The target is the ribonuclease VapC from Pseudomonadota: MILLDTSVWIDHFRQKDAQVAAILQSGLALTHPFVIGELACGSLKSRTSILGLLGTLPQARAAREHEALFFIDRHKLMGQGIGYIDAHLLAATALTEGAKLWTRDKRLGALAQRLELAYLKAAH

The starting antibody Fv, numbered sequentially along each chain, is: VH: QITLKESGPTLVKPTQTLTLTCTFSGFSIDTDGIAASWIRQPPGKALEWLASIFDFGLPLNNPSLKSRLTVTKDTSKNQVVLTMTNMDPVDTATYYCARLLILESGTFPYDIWGQGTLVTVSS VL: DIQMTQSPSSLSTSVGDRVTITCRASQDIKKRLAWYQQKPGKAPKLLIYAASTLQSGVASRFSGSGSGTDFTFTISSLQPEDVATYFCQQNYRFPATFGQGTKLEIK

All structures and effects described here are computed predictions of the binding interface, not measurements.

The first step is light Tyr92Asn in CDR-L3, where the tyrosine only grazes target Gly55 and Thr56. Predicted affinity is essentially unchanged. The asparagine brushes the same residues, suggesting that the ring adds little at this edge of the site. The starting design remains the template, the best design so far on which each change is made.

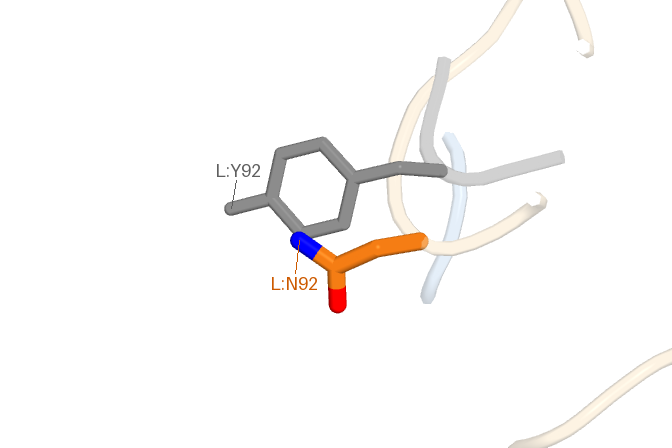
Light Tyr92Asn, with the old side chain gray and the new one orange; target residues, blue in these close-ups, are too distant to appear here. Only one of the repeated predictions is pictured each time, with dashes for its possible hydrogen bonds; the discussion ignores those that don't recur across predictions.

Next door, light Asn91Gly removes a side chain in marginal contact with target Thr56. Predicted affinity increases, and this variant becomes the template. Glycine makes no stable contact itself, but the backbone of heavy Phe56 gains a hydrogen bond to target Lys16, and heavy Ile102 settles against target Gly52. Removing the side chain may let the neighboring loops sit differently.

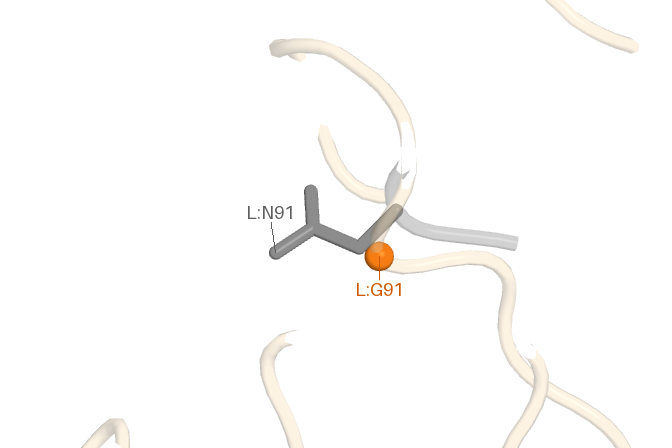
Light Asn91Gly, with no target residue near enough to show.

In CDR-L1, light Lys30Arg replaces a lysine that has no lasting contact with the target. Predicted binding holds level, and the template is kept. Arginine preserves the charge and is equally unengaged. Heavy Ile102 loses its contact with target Gly52, so that contact alone seems to matter little.

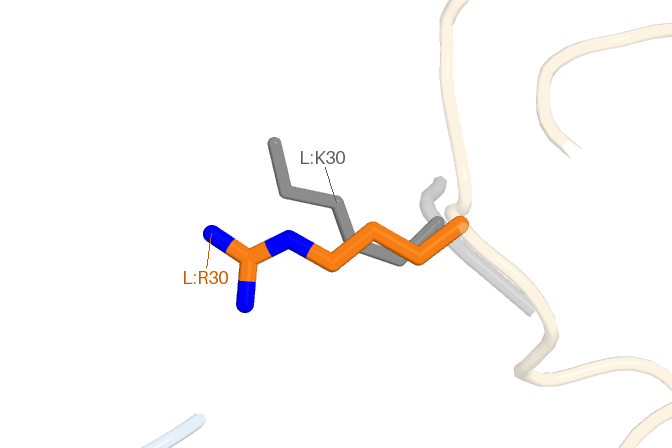
Light Lys30Arg, with no target residue within drawing range.

Heavy Phe54Arg, in CDR-H2, puts a charged side chain where a ring rests against target Leu53. The result is a large predicted loss, and Phe54 stays. Arginine leaves Leu53 and hydrogen-bonds to target Ser49, while heavy Asp55 loses its own bond to that serine. Bonds to target Arg47 and Lys16 also go, and new loop contacts with target Trp9, His12 and Gln25 do not compensate. The change probably both sacrifices hydrophobic packing and disturbs a polar network.

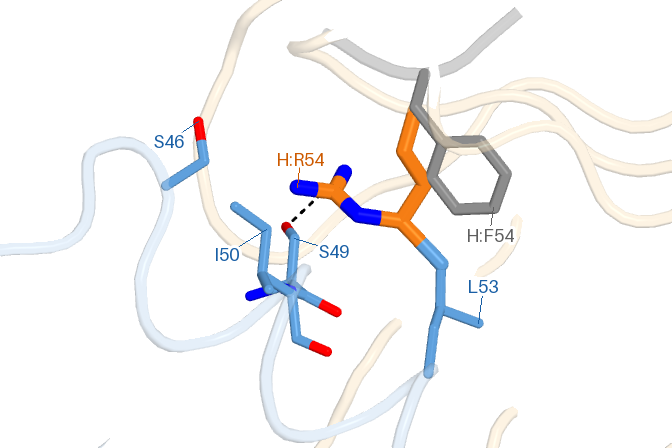
Heavy Phe54Arg beside target Ser46, Ser49, Ile50 and Leu53.

Further along the loop, heavy Leu58Phe enlarges a residue lying against target Ala21 and Leu24. This is predicted to weaken binding, so leucine is retained. The ring keeps both contacts and reaches target Leu53, while heavy Ile102 slips off target Gly52. The extra bulk may shift the fit against these helices.

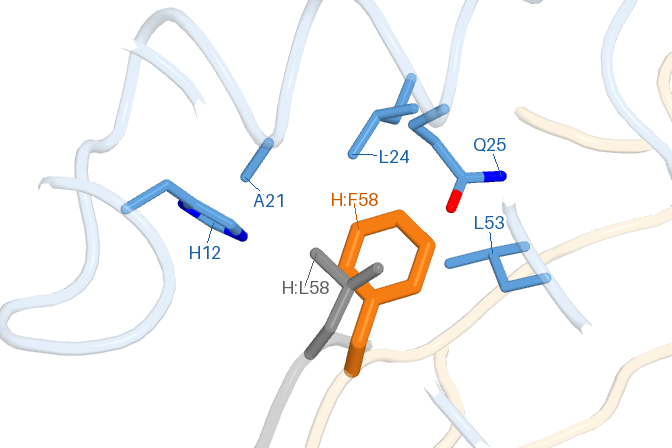
Heavy Leu58Phe among target His12, Ala21, Leu24, Gln25 and Leu53.

Heavy Asp32Thr alters CDR-H1. The aspartate sits against target Ser46 and Thr48, and hydrogen-bonds to the backbone of Arg47, Thr48 and Ser49 and to the hydroxyls of the latter two. Predicted affinity decreases sharply, and the change is dropped. Threonine retains only the Ser46 contact. A carboxylate is well suited to capping the exposed backbone amides at the start of a helix, a role that a neutral hydroxyl apparently cannot fill here.

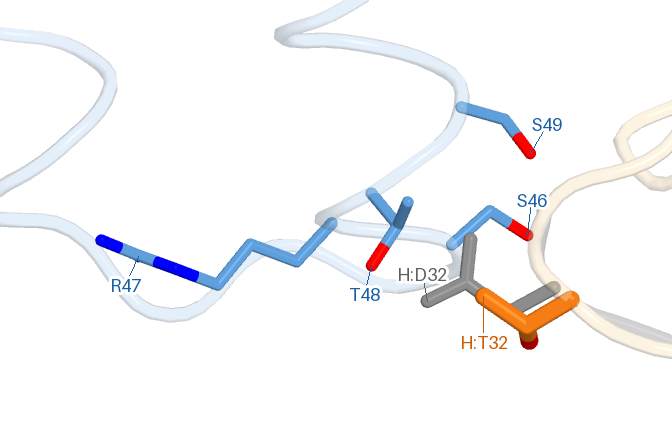
Heavy Asp32Thr facing target Ser46, Arg47, Thr48 and Ser49.

Heavy Asp32Leu exchanges the same hydrogen-bonding aspartate for a nonpolar residue of similar shape. It underperforms the template in silico by a wide margin, and Asp32 remains. Leucine also touches only target Ser46, and added CDR-H2 packing against target His12 and Leu53 fails to offset the loss. Both substitutions point to the carboxylate's hydrogen bonds as what matters.

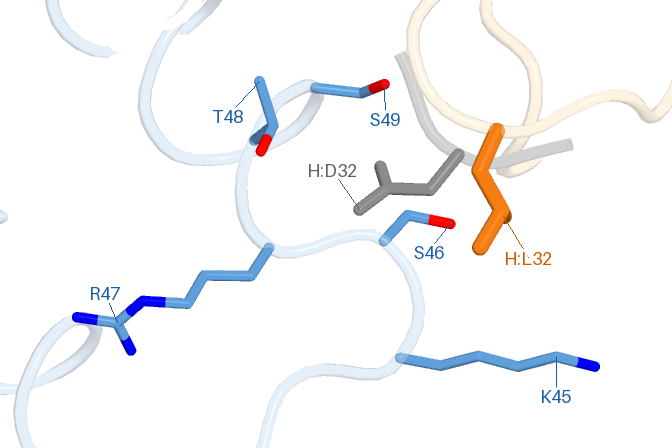
Heavy Asp32Leu with the target stretch from Lys45 to Ser49.

Heavy Asn61Gln lengthens a CDR-H2 residue that lies against target Gln25 and bonds to it through its own backbone. There is no appreciable predicted gain or loss, and the template stands. Glutamine merely skims Gln25, which suggests that this polar contact is dispensable.

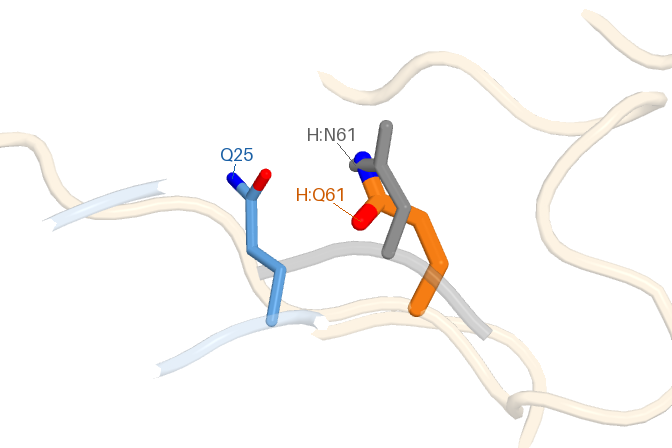
Heavy Asn61Gln next to target Gln25.

Heavy Phe56Ser takes away a CDR-H2 ring nestled among target Phe13, Ser46, Ser49 and Ile50, at a position whose backbone bonds to target Lys16. The variant is predicted to bind much more weakly and is set aside. Serine reaches only Ile50, and heavy Asp32 and Gly33 lose hydrogen bonds to target Ser49. The ring likely fills a hydrophobic patch while also steadying the adjacent polar contacts.

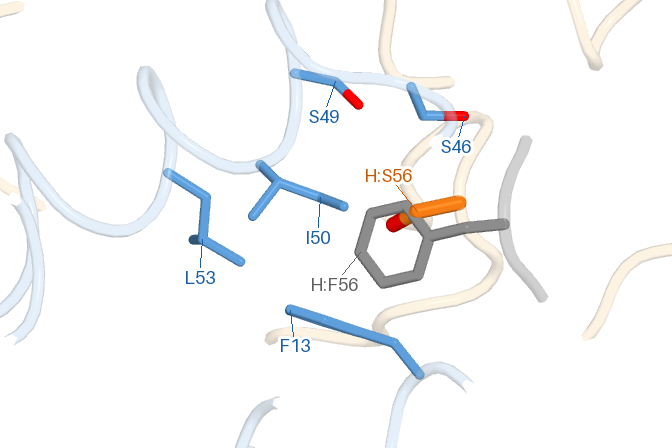
Heavy Phe56Ser with target Phe13, Ser46, Ser49, Ile50 and Leu53.

In CDR-H3, heavy Tyr110Phe trims the hydroxyl from a residue with no persistent target contact. The change is predicted to strengthen binding and joins light Gly91 in the template. Phenylalanine does not engage the target either, so the contacts leave this gain unexplained.

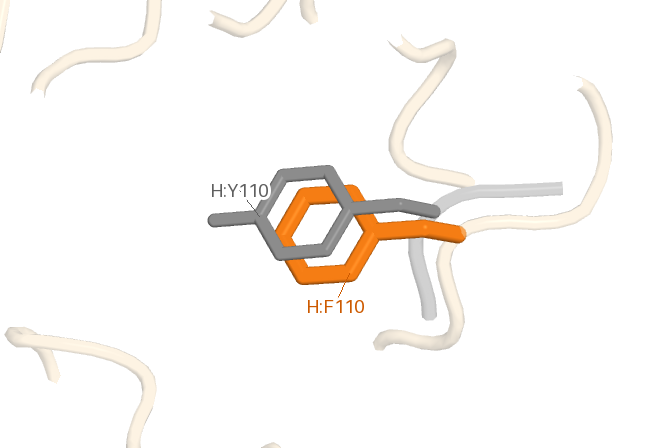
Heavy Tyr110Phe, with no target residue close enough to draw.

Light Lys30Arg returns on the updated template, where the lysine still makes no stable contact with VapC. Predicted affinity again stays about the same, and the change is not adopted. Arginine finds no partner in this background either.

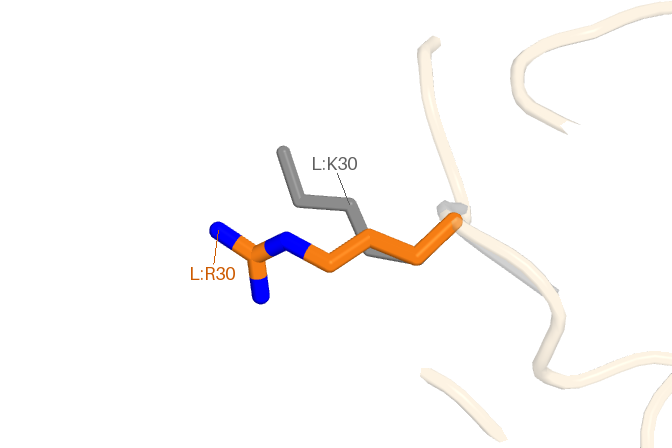
Light Lys30Arg, again without a target residue in range.

Light Ser52Asp introduces a negative charge in CDR-L2, at a serine that does not engage the target. The variant and the template perform alike in silico, so serine stays. Aspartate forms no steady contact, and its charge is probably too remote to count.

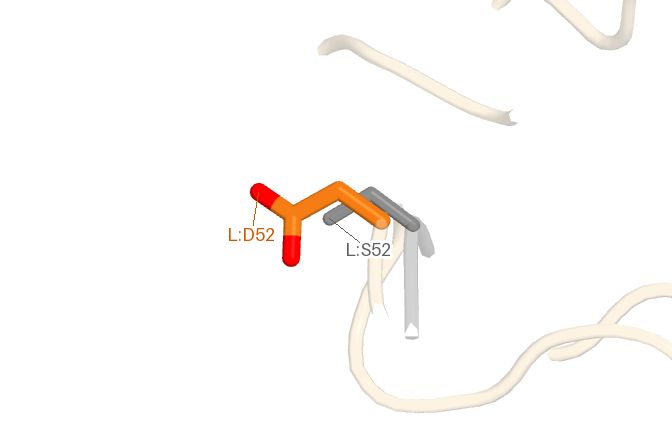
Light Ser52Asp, with no target residue nearby to display.

Heavy Phe56Ile places a branched hydrophobic side chain where the ring meets target Phe13, Ser46, Ser49 and Ile50. A steep predicted loss follows, and the template keeps phenylalanine. Isoleucine holds on to Phe13 and Ile50 but misses both serines, and contacts shift elsewhere in CDR-H2 and CDR-H3. Taken with the serine variant, this implies that the site needs the ring's size and flat shape as well as its hydrophobicity.

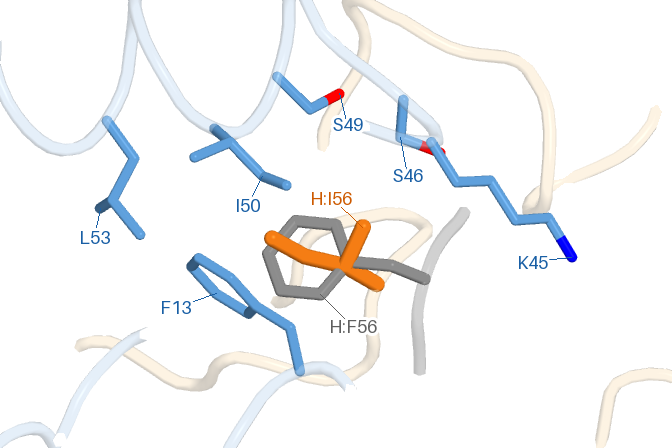
Heavy Phe56Ile amid target Phe13, Lys45, Ser46, Ser49, Ile50 and Leu53.

Heavy Phe108Tyr adds a hydroxyl to the CDR-H3 ring that lies across target Gly52 and Thr56. Predicted affinity decreases greatly, so Phe108 is kept. Tyrosine preserves the packing and bonds to the Gly52 backbone, but light Arg32 loses its hydrogen bond to the target Gly55 backbone, and light Arg93 parts from target Pro58. Making room for the hydroxyl may displace the light chain, costing more than the new bond returns.

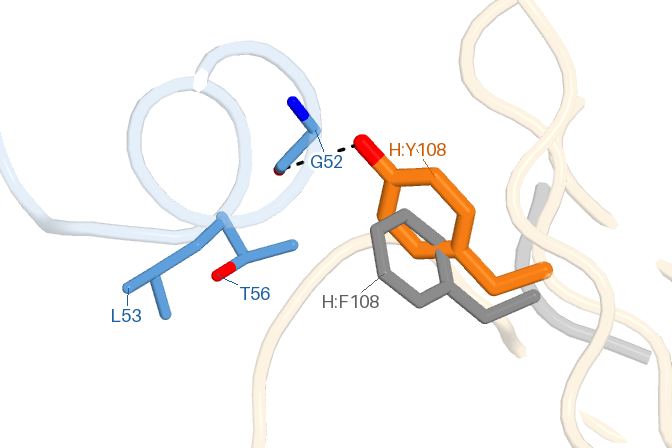
Heavy Phe108Tyr against target Gly52, Leu53 and Thr56.

With heavy Leu58Trp, the largest side chain replaces the leucine touching target Ala21 and Leu24. This variant underperforms in silico and is not carried forward. Tryptophan contacts target Trp9, His12, Phe13, Leu24 and Leu53 and hydrogen-bonds to His12, yet heavy Phe56 loses touch with Phe13. Both aromatic replacements at position 58 thus seem to win contacts at the expense of the fit elsewhere.

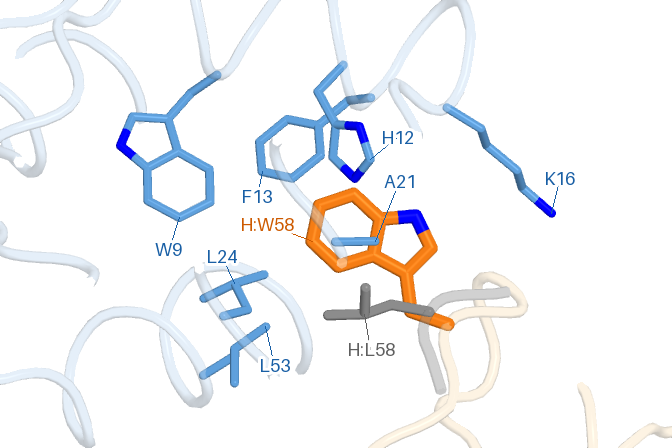
Heavy Leu58Trp surrounded by target Trp9, His12, Phe13, Lys16, Ala21, Leu24 and Leu53.

Heavy Pro109Phe replaces a CDR-H3 proline that has no steady partner on the target. The variant is predicted to bind more tightly and becomes the template. Phe109 makes no stable target contact, but heavy Glu104 now forms a salt bridge with target Arg47 and rests against Thr48 and Leu51. Meanwhile, heavy Ile102 leaves target Thr48 and Ser49, and heavy Asn61 loses its packing against target Gln25. Exchanging the constrained proline for a bulky residue plausibly reshapes the loop.

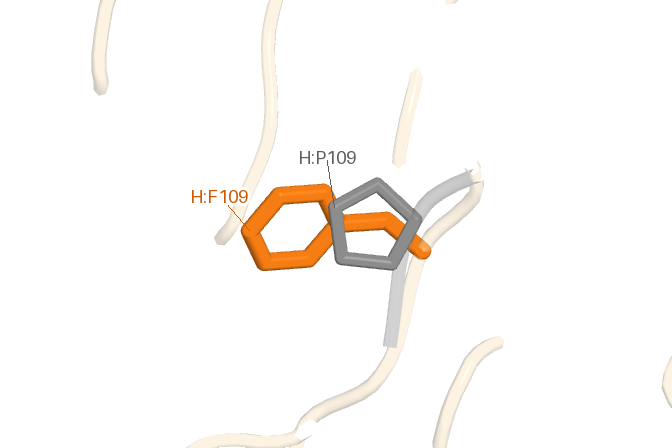
Heavy Pro109Phe, with no target residue close enough to include.

Heavy Glu104Pro then removes the glutamate that pairs with target Arg47 and touches Thr48 and Leu51. Predicted affinity scarcely moves, and the template is unchanged. Proline keeps only the Thr48 contact. Either the salt bridge is not the main source of the preceding gain, or proline compensates by stiffening the loop.

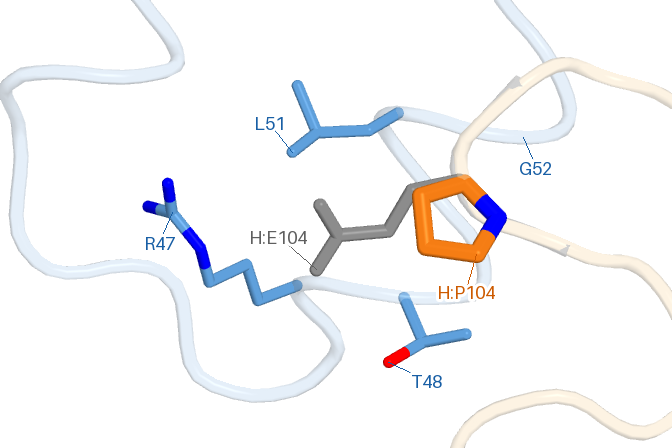
Heavy Glu104Pro near target Arg47, Thr48, Leu51 and Gly52.

The best design overall combines light Asn91Gly, heavy Tyr110Phe and heavy Pro109Phe, and is predicted to bind far more tightly than the start: VH: QITLKESGPTLVKPTQTLTLTCTFSGFSIDTDGIAASWIRQPPGKALEWLASIFDFGLPLNNPSLKSRLTVTKDTSKNQVVLTMTNMDPVDTATYYCARLLILESGTFFFDIWGQGTLVTVSS VL: DIQMTQSPSSLSTSVGDRVTITCRASQDIKKRLAWYQQKPGKAPKLLIYAASTLQSGVASRFSGSGSGTDFTFTISSLQPEDVATYFCQQGYRFPATFGQGTKLEIK

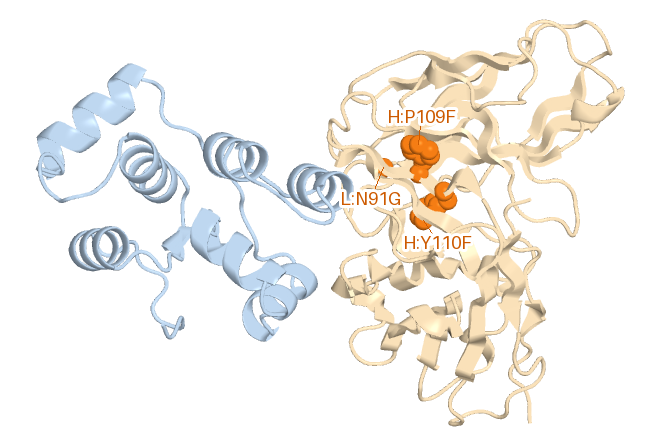
The final complex, with the target pale blue, the binder pale orange and the side chains that differ from the start as orange spheres.

Against VapC, the predictions favor an interface carried mainly by the heavy chain. Its polar anchor is an aspartate at heavy 32, bonding to target Arg47 through Ser49, with heavy Gly33 and Asp55 also engaging Ser49. Phenylalanine is preferred at heavy 54 against target Leu53, at heavy 56 against target Phe13 and Ile50, and at heavy 108 against target Thr56. Heavy 58 does best with a moderately sized leucine beside target Ala21 and Leu24.

The predictions disfavor removing the anchoring carboxylate, replacing those rings with charged, smaller or hydroxylated side chains as tried here, and putting aromatic bulk at heavy 58, even when new contacts appear. The predicted gains come instead from positions with little or no direct target contact: glycine at light 91 and phenylalanine at heavy 109 and 110, which may help the loops present the residues that do touch the target.